# Reading a binder through its edits: a minibinder against a fungal kinase-domain protein

What are we trying to grip? The target is a fungal-type protein kinase domain-containing protein from Physalacriaceae, and the sequence here may be only one domain of it.

Target: MLLSLEDSSQGYKFHATNKIGTALWQYECVLWVNPQSEDSMPVTFTKIGRIPEDWDYSYLDYFLNSIPMCTPDTDRAREPRFTCRVWFREAIRTLHAAEMFVKCADVDALERDLVTKATAAEYMRRSIPLPRFLTTNAVDAEGWL

The binder is a minibinder of 84 residues: two helices, then a strand near the end of the chain.

Starting design: SAEDERALRIYDAMIEMLREDIARLEREVAADPGDAAIRRRLRMARRALPALRRMKAELREMIRTGDTDRRSLLVPTTANGRLQ

In silico complex, binder last:
């Protein structure tokens, strides 16, 4: 899932999801409001890119909507099943190749870093009272420009 | 921004609390070397410290370059490291 924030509590989310009562995956761009459920709450928010000042979320939505709901060849050996993680990897590759929004030459390195950060944040949350979530910047991804 | 500087201070507090936790766990392991649960907690704490330091350093760089505006694209990650 990718988020484009309007302010600290709301924005737009861009994700692959399967409809309730179906096994079919589809792309969605919807209003995002920060969830309050403890079980579904993120522990980290990591910046991986940016929307240029003269663009809006609809340009990002345009590119992400073009991503096929199937496992690309580069992922097939390790993840034959299409999931939101498979979609995310292809989304980052697509944006990088288009030189728009997210610059990330190694999506595997990005994912490993995201996992490392979330693991550390969860340890702190279980050991010491923390603010709601931790914000950081990605090492392996940044905005173009 | 004032929000970014507050975030850095929060990271400093967390790193210091974790350092104190590691010191406490090291004393507990020394007092009871056969307790596998305490050793596991110490290993987890020791792995978390460099990750928090990297997160702080990355935030400091983001502030220095001015990349902290609301036009950011973010990835939320859950406790199991799962992308939502």
């Amino acid at each position: 899932m990718l988020l484009s924030l309007e302010d600290s509590s709301q924005g737009y989310k861009f994700h692959a999801t399967n409809k309730i009562g179906t096994a079919l995956w589809q792309y969605e761009c919807v209003l995002w409001v920060n969830p309050q459920s403890e079980d579904s709450m993120p522990v980290t928010f990591t910046k991986i890119g940016r929307i240029p000042e003269d663009w809006d979320y609809s340009y990002l939505d345009y590119f992400l909507n073009s991503i096929p709901m199937c496992t690309p060849d580069t992922d097939r050996a390790r993840e034959p099943r299409f999931t939101c993680r498979v979609w995310f990897r292809e989304a980052i590759r697509t944006l990088h190749a288009a030189e728009m929004f997210v610059k990330c030459a190694d999506v595997d390195a990005l994912e490993r870093d995201l996992v490392t950060k979330a693991t550390a944040a969860e340890y702190m949350r279980r050991s010491i009272p923390l603010p709601r979530f931790l914000t950081t910047n990605a090492v392996d991804a940044e905005g173009w420009l | 921004s004032a929000e970014d500087e507050r975030a850095l201070r929060i990271y400093d507090a967390m790193i210091e609390m974790l350092r104190e936790d590691i010191a406490r766990l090291e004393r507990e392991v020394a007092a009871d070397p056969g307790d596998a649960a305490i050793r596991r907690r110490l290993r987890m704490a020791r792995r978390a410290l460099p990750a928090l330091r990297r997160m702080k350093a990355e935030l400091r760089e983001m502030i220095r370059t001015g990349d902290t505006d609301r036009r950011s694209l973010l990835v939320p990650t859950t406790a199991n490291g799962r992308l939502q």

What does the site look like? The target offers strand edges around L2 to S4 and V43 to G49, which the binder's strand, R71 to T77, pairs with through its backbone. Beside them lies a target helix, L114 to R125, where small A118 and A120 sit among larger Y123 and M124. The binder's helices lean on that helix and on L134 and T136. Charged target residues such as K47, R50, K117 and R132 dot the surface.

Everything here, structures and binding effects alike, is computed, not measured; whether any of these designs really binds is unknown. Edited residues are always the binder's, and each design is compared with the running best.

## A48->L and M55->T

What happens when one helix position grows and another shrinks? On the binder's second helix, A48 rests on the target's A120 and Y123. M55 packs against K117, L134 and T136, and its backbone hydrogen-bonds to T136.

This design is expected to be a much weaker binder, so the running best stays. The model offers no reliable placement, leaving no new contacts to read. One plausible cost is leucine's extra bulk where a small alanine fits.

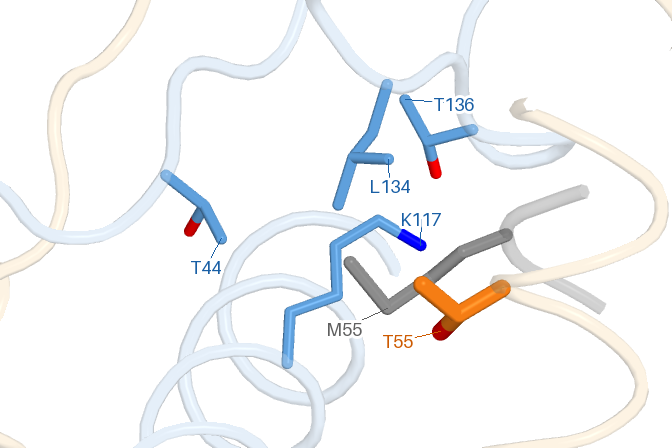
Close-up of M55->T with target residues T44, K117, L134 and T136; the old side chain is gray, the new one orange and the target's residues blue. Throughout, dashed lines are the polar contacts of just the one model drawn; the discussion ignores those that don't recur across predictions.

## A51->R and M55->L

If M55 becomes another apolar residue, does the helix hold on? M55 has the contacts just described, while its neighbor A51 only grazes the target's T116 and A120. Here A51 becomes a long, charged arginine.

The design is a poorer predicted binder, and the running best is kept. Again the pose is too uncertain to show what replaces the old contacts. Arginine's size and charge may sit badly where alanine just skims the surface, but the two edits cannot be separated.

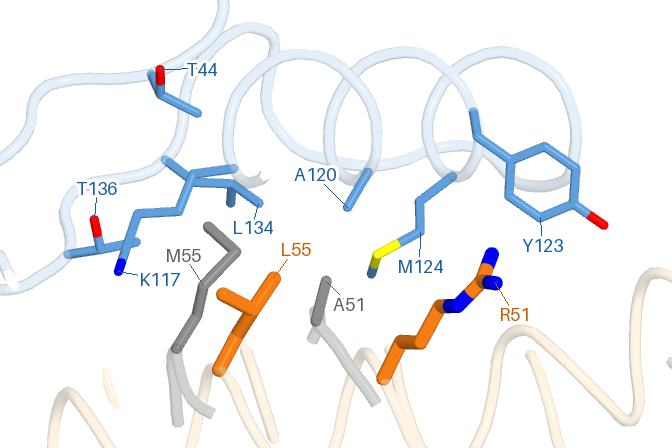
Close-up of M55->L and A51->R with target residues T44, K117, A120, Y123, M124, L134 and T136.

## L52->R and D67->N

Can the binder give up an apolar contact and a negative charge together? L52, on the second helix, packs on the target's M124. D67, in the loop before the strand, forms a salt bridge with R50 and a backbone hydrogen bond to K47.

Predicted binding is reduced, and neither edit is carried forward. No dependable new contacts emerge. Asparagine is neutral, so it cannot keep the salt bridge with R50; that is a likely part of the loss, though L52->R may contribute too.

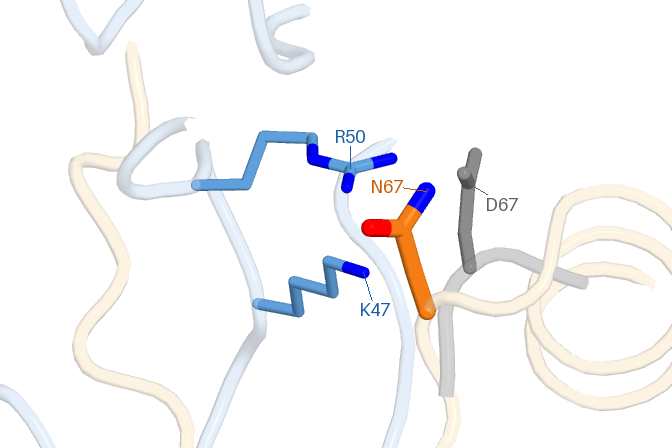
Close-up of D67->N, laid onto the earlier design's pose, with target residues K47 and R50.

## R24->Y, A37->E and R82->S

What if the edits fall mostly where the target is not touched? R24 and A37, on the two helices, have no steady target contact. R82, in the binder's final loop, sits near the target's R85, which carries the same charge.

Predicted binding is essentially unchanged, and the running best stays. None of the three new residues makes a steady contact. The binder's L83 now reaches L114, while M55 loses its backbone bond to T136. Removing a like charge should help in principle, but any gain appears too small to matter.

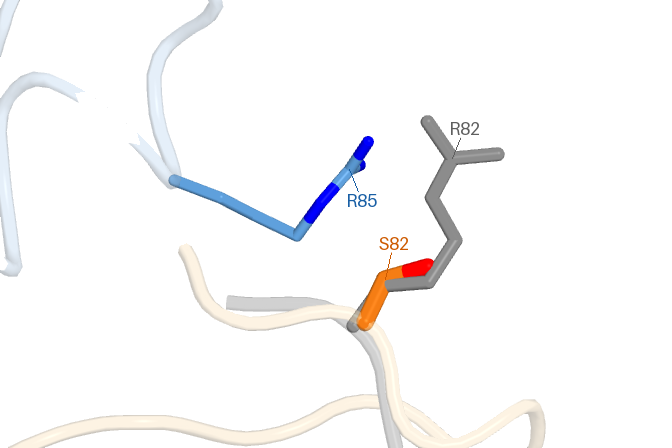
Close-up of R82->S with target residue R85.

## L25->D, L52->V and V75->P

How much does the strand depend on its backbone? V75 pairs with the target's T46 through the backbone and packs on I48, F88 and L114. L52 packs on M124, and L25 lightly touches Y123.

This combination is computed to be strongly unfavorable, and the running best remains. No trustworthy interface is modelled. Proline suits a paired strand poorly, so V75->P is a reasonable suspect, though not an isolated one.

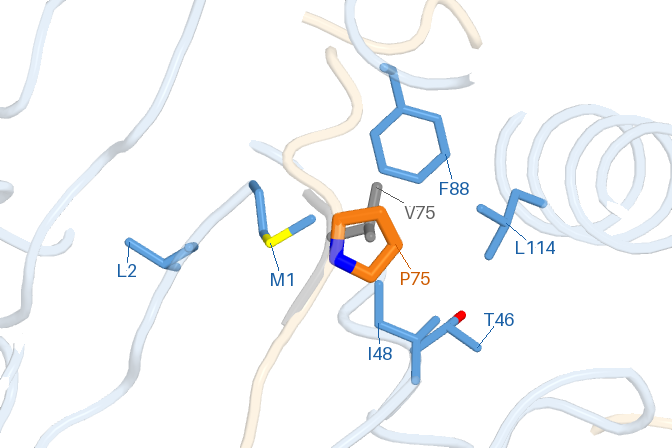
Close-up of V75->P with target residues M1, L2, T46, I48, F88 and L114.

## M55->T, T68->V and R70->M

What does a shorter, more polar residue do at position 55 when two loop edits come along? M55 still packs on the target's K117, L134 and T136. T68 brushes K47, and R70 brushes L5 and E6.

The design is predicted to destabilize the complex severely, so all three edits are dropped. The new contacts cannot be read with confidence. Threonine offers less apolar surface than methionine against L134, which may explain some of the loss.

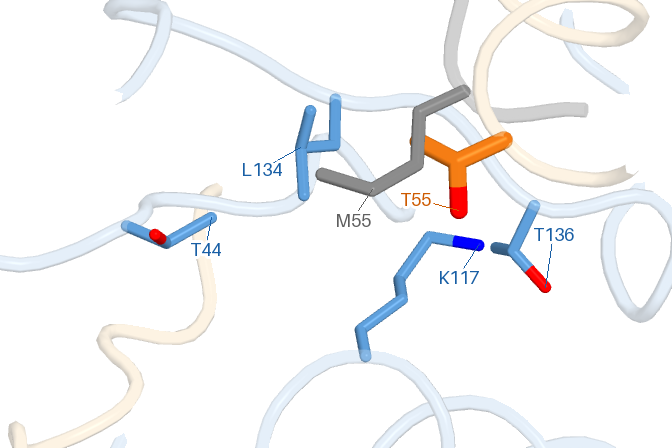
Close-up of M55->T with target residues T44, K117, L134 and T136.

## A48->L, L52->W and R70->Y

Would more bulk fill the helix contact better? A48 packs on the target's A120 and Y123, L52 on M124, and R70 only grazes L5 and E6. All three become larger or more apolar.

The answer is a much poorer predicted binder, and the running best is untouched. The modelled pose is not dependable enough to describe. Crowding against the target's helix is the simplest inference, with no way to divide the blame.

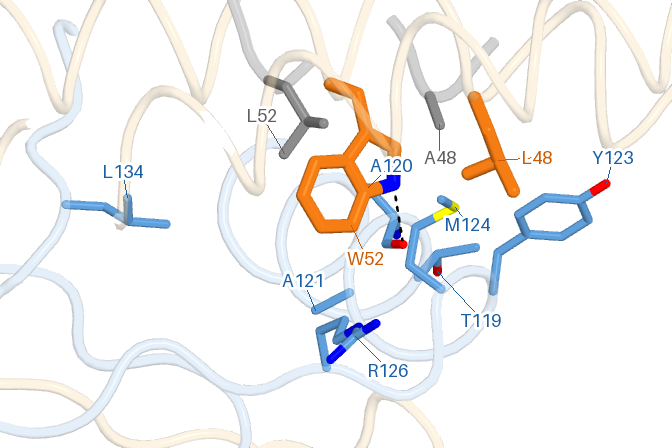
Close-up of L52->W and A48->L with target residues T119, A120, A121, Y123, M124, R126 and L134.

## D21->E, R41->K and R82->A

Do edits that mostly preserve charge preserve binding? D21, on the first helix, hydrogen-bonds to the target's Y123. R41, on the second, touches Y123 lightly, and R82 again sits near the target's R85.

This design is expected to bind about as well as the running best, which stays in place. E21 and K41 only skim Y123, A82 has no steady contact, and L83 gains L114. Keeping the charges at 21 and 41 may be why so little changes, even with the D21 hydrogen bond gone.

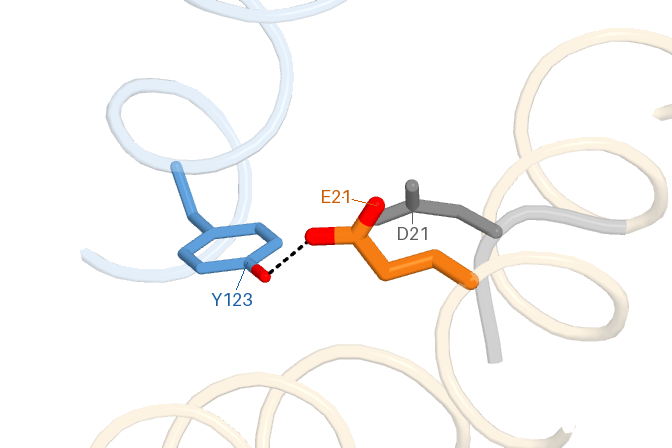
Close-up of D21->E with target residue Y123.

## R54->Q and T78->V

Can light contacts at the rim matter? R54, on the second helix, barely meets the target's T116. T78, just past the strand, brushes S40, M41, P42, V43 and A118.

Here predicted binding is improved, and both edits are carried into the new running best. Q54 now grazes V139, and V78 touches S40, P42 and V43. The backbone of the binder's N80 gains a hydrogen bond to E122, while a few contacts from R71, L73 and A79 disappear. These small shifts do not clearly explain the gain.

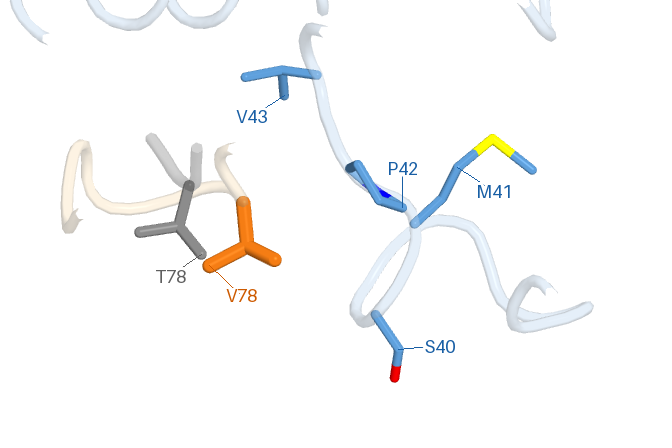
Close-up of T78->V with target residues S40, M41, P42 and V43.

## M55->L and S72->N

With that new background, does leucine fare differently at position 55? M55 packs on the target's K117, L134 and T136. S72, on the strand, packs on K47.

The design is a far poorer predicted binder, and the running best holds. L55 keeps K117 and T136 but loses L134, while N72 still packs on K47. Elsewhere, A48 loses A120 and N80 loses its backbone bond to E122. Leucine is shorter than methionine, which may account for the missing L134 contact, but S72->N cannot be cleared.

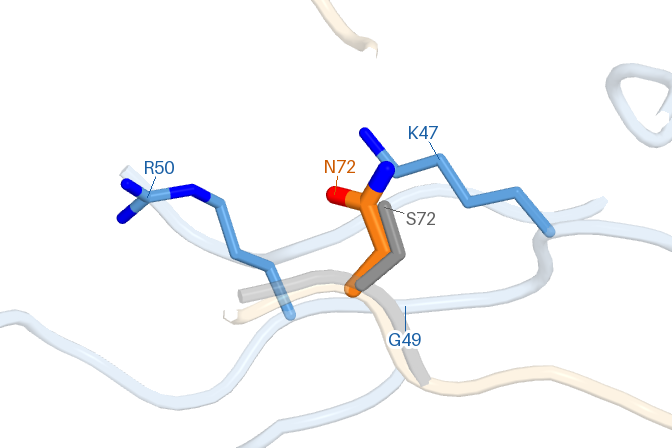
Close-up of S72->N with target residues K47, G49 and R50.

## M14->A and L73->V

Can two apolar side chains be trimmed at once? M14, on the first helix, packs on the target's M124 and L130. L73, on the strand, packs on S4, G49 and L60, with its backbone paired to I48 and G49.

The design is predicted to stabilize the complex, and both edits join the running best. A14 keeps only M124. V73 keeps its backbone pairing and now packs on L2, I48, G49, R50, I51 and V102. Valine remains apolar, which suits these surroundings, but contacts vanish elsewhere, including E58's hydrogen bond to T136, so the gain is only partly explained.

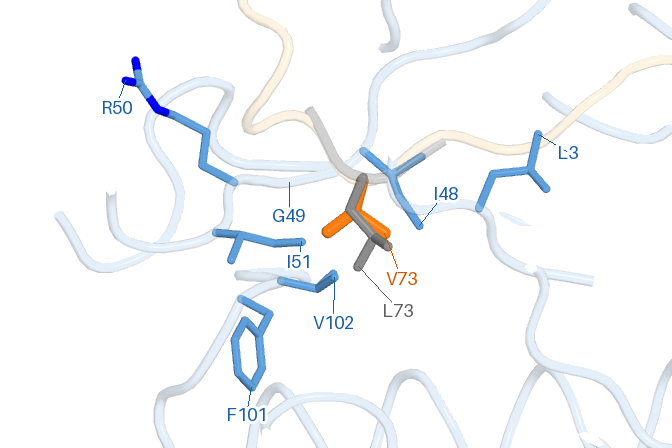
Close-up of L73->V with target residues L3, I48, G49, R50, I51, F101 and V102.

## E3->Y, A51->L and V75->A

What if a salt bridge is traded for an aromatic ring, while the strand loses some bulk? E3, on the first helix, pairs with the target's R132. A51 grazes T116 and A120, and V75 packs on I48, F88 and L114 while pairing with T46.

This is expected to be a much weaker binder, and none of the edits is kept. Y3 packs on F133 instead, L51 packs firmly on T116 and A120, and A75 keeps all of V75's partners. The lost charge pair with R132 is one plausible cost. T77 also loses its backbone pairing with V43.

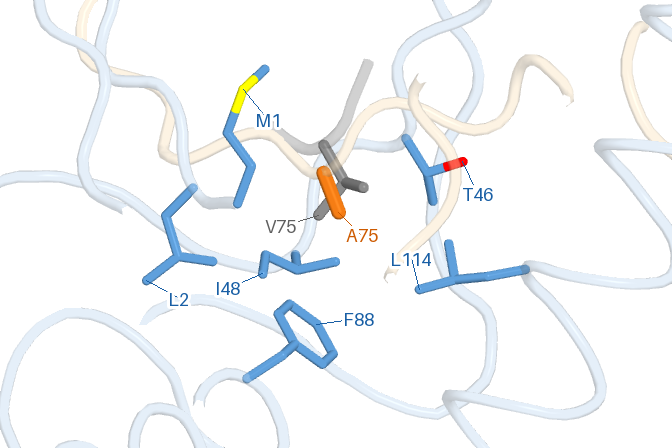
Close-up of V75->A with target residues M1, L2, T46, I48, F88 and L114.

## A79->P and L83->D

How does the tail after the strand respond to a rigid residue and a charged one? A79 lightly touches the target's V43, A118, A121 and E122. L83 packs on L114.

Predicted binding is reduced, and the running best stands. P79 packs on V43 and R125, but D83 has no steady contact. M55 picks up T44 and loses L134. A charged aspartate is a poor replacement for leucine beside apolar L114, although A79->P may share the cost.

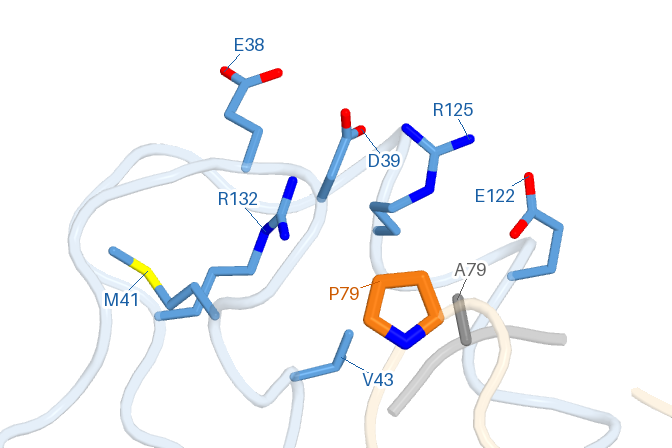
Close-up of A79->P with target residues E38, D39, M41, V43, E122, R125 and R132.

## M17->V, V73->L and L74->G

Does the strand need a side chain at every position? L74 packs on the target's L5, F45, K47 and F133 and pairs with L3 through its backbone. V73 has the contacts gained earlier, and its edit restores the original leucine. M17, on the first helix, packs on Y123 and R125.

The result is a better predicted binder, so all three edits enter the running best. G74 keeps only the backbone bond to L3, L73 packs on L2, S4, G49 and L60, and V17 keeps Y123. The whole pose shifts: A7 and Y11 gain L134 and I10 gains M124, while E58 loses its salt bridge with K117. Glycine may be tolerated because the backbone pairing survives, but no single edit earns the credit.

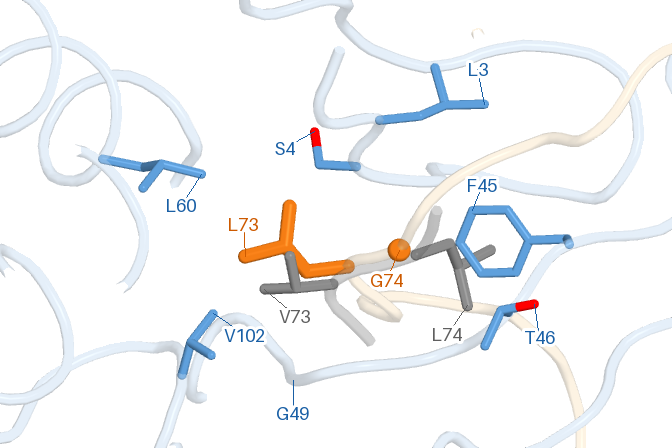
Close-up of V73->L and L74->G with target residues L3, S4, F45, T46, G49, L60 and V102.

## L52->F and T77->S

Is a larger ring on the helix, plus a slightly smaller strand residue, a gentle change? L52 packs on the target's A120 and M124. T77 pairs with V43 and T44 through its backbone and packs on A118 and A121.

The combination is computed to be highly unfavorable, and the running best does not move. F52 adds A121 to its contacts. S77 hydrogen-bonds to T44 with both backbone and side chain, but loses V43 and A121. The salt bridge between E3 and the target's R132 also goes. Serine lacks threonine's methyl group, which may explain the thinner packing.

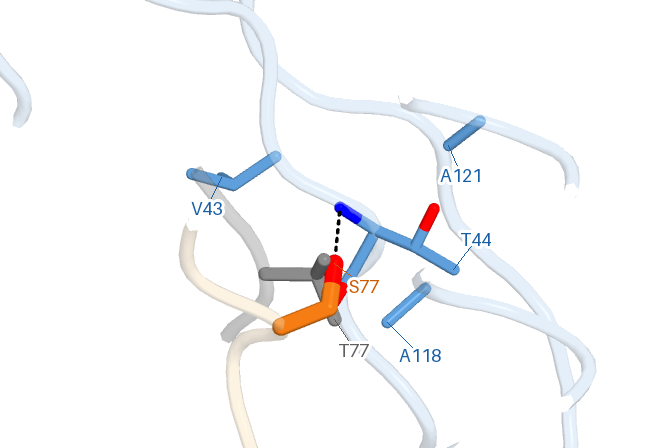
Close-up of T77->S with target residues V43, T44, A118 and A121.

## T77->I and L83->G

If serine is too small at position 77, might isoleucine serve? T77 has the same contacts as before, and L83 packs on the target's L114 and A118.

The design is expected to be a far weaker binder, leaving the running best in place. I77 keeps both backbone pairings and packs on K117 and A118, but not A121. G83 makes no steady contact. R70 loses its salt bridge with E53, and D69 its hydrogen bond to T135. Glycine has no side chain to cover L114, a likely cost, though T77->I may add to it.

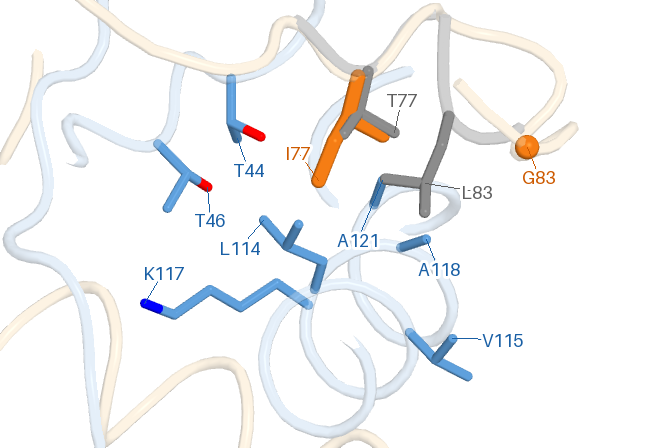
Close-up of T77->I and L83->G with target residues T44, T46, L114, V115, K117, A118 and A121.

## A37->E and A48->L

Can A48 grow when its companion edit lies away from the target? A48 packs on the target's T119 and A120. A37 has no steady target contact.

The design is predicted to destabilize the complex severely, and the running best is unchanged. L48 does touch more, packing on T116, T119, A120 and Y123, and E37 still touches nothing steadily. Yet A7 loses L134, T77 loses A121 and L83 loses A118. Leucine's bulk probably disturbs the fit, so more contact at one residue need not mean a better interface.

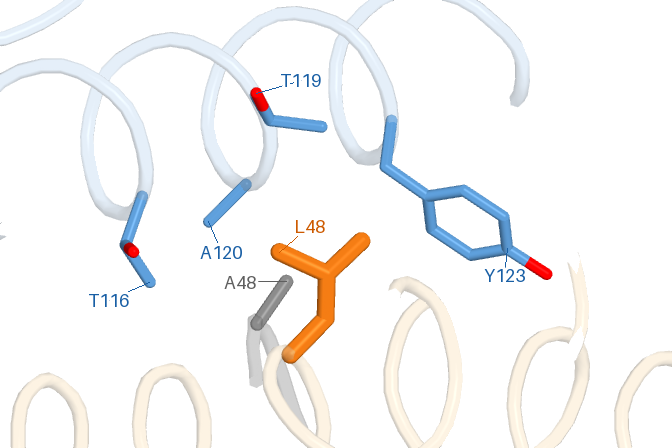
Close-up of A48->L with target residues T116, T119, A120 and Y123.

## The best design

Which design comes out ahead? It is the one formed by M17->V, V73->L and L74->G. Relative to the start it carries M14->A, M17->V, R54->Q, L74->G and T78->V, with L73 back as it began. It is predicted to be a far better binder than the start, with a confidently modelled interface.

Final design: SAEDERALRIYDAAIEVLREDIARLEREVAADPGDAAIRRRLRMARRALPALRQMKAELREMIRTGDTDRRSLGVPTVANGRLQ

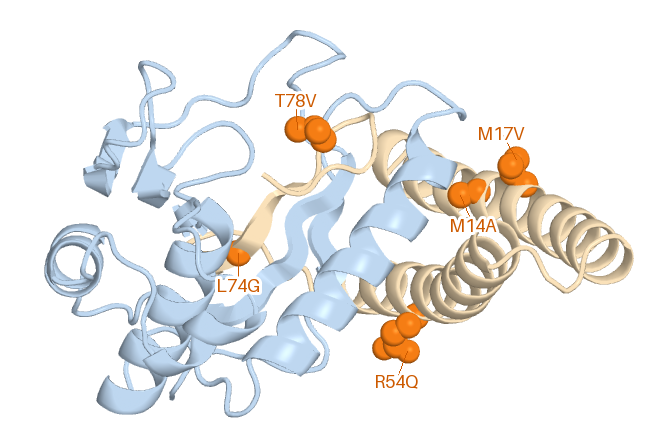
The whole final complex, with the target pale blue, the binder pale orange and the side chains that differ from the start shown as orange spheres.

## What this target wants from a binder

What should we take away? The predictions favor a binder strand that pairs by backbone with the target's L3, V43, T44, T46, I48 and G49. Position 73 wants an apolar side chain; leucine and valine both appear in improved designs. Position 75 seems to favor valine over alanine or proline, and position 77 threonine over serine or isoleucine, though companion edits blur each case. Position 74 can be glycine in the best design.

On the second helix, the predictions favor a small residue at 48. Leucine loses there every time, including beside A37->E, an edit that makes no steady target contact. Leucine at 52 and methionine at 55 also outlast every replacement tried, though never in isolation. At 83, an apolar side chain against L114 looks preferable to aspartate or glycine.

Charge deserves matching too: an acid at 3 faces the target's R132, and one at 67 can face R50. The first helix can be trimmed at 14 and 17, at least in the combinations tried. What to avoid, then, is added bulk against the target's A120, proline in the paired strand, and the loss of apolar cover near L114. Edits at 24, 37 and 82, away from firm contacts, seem to offer little.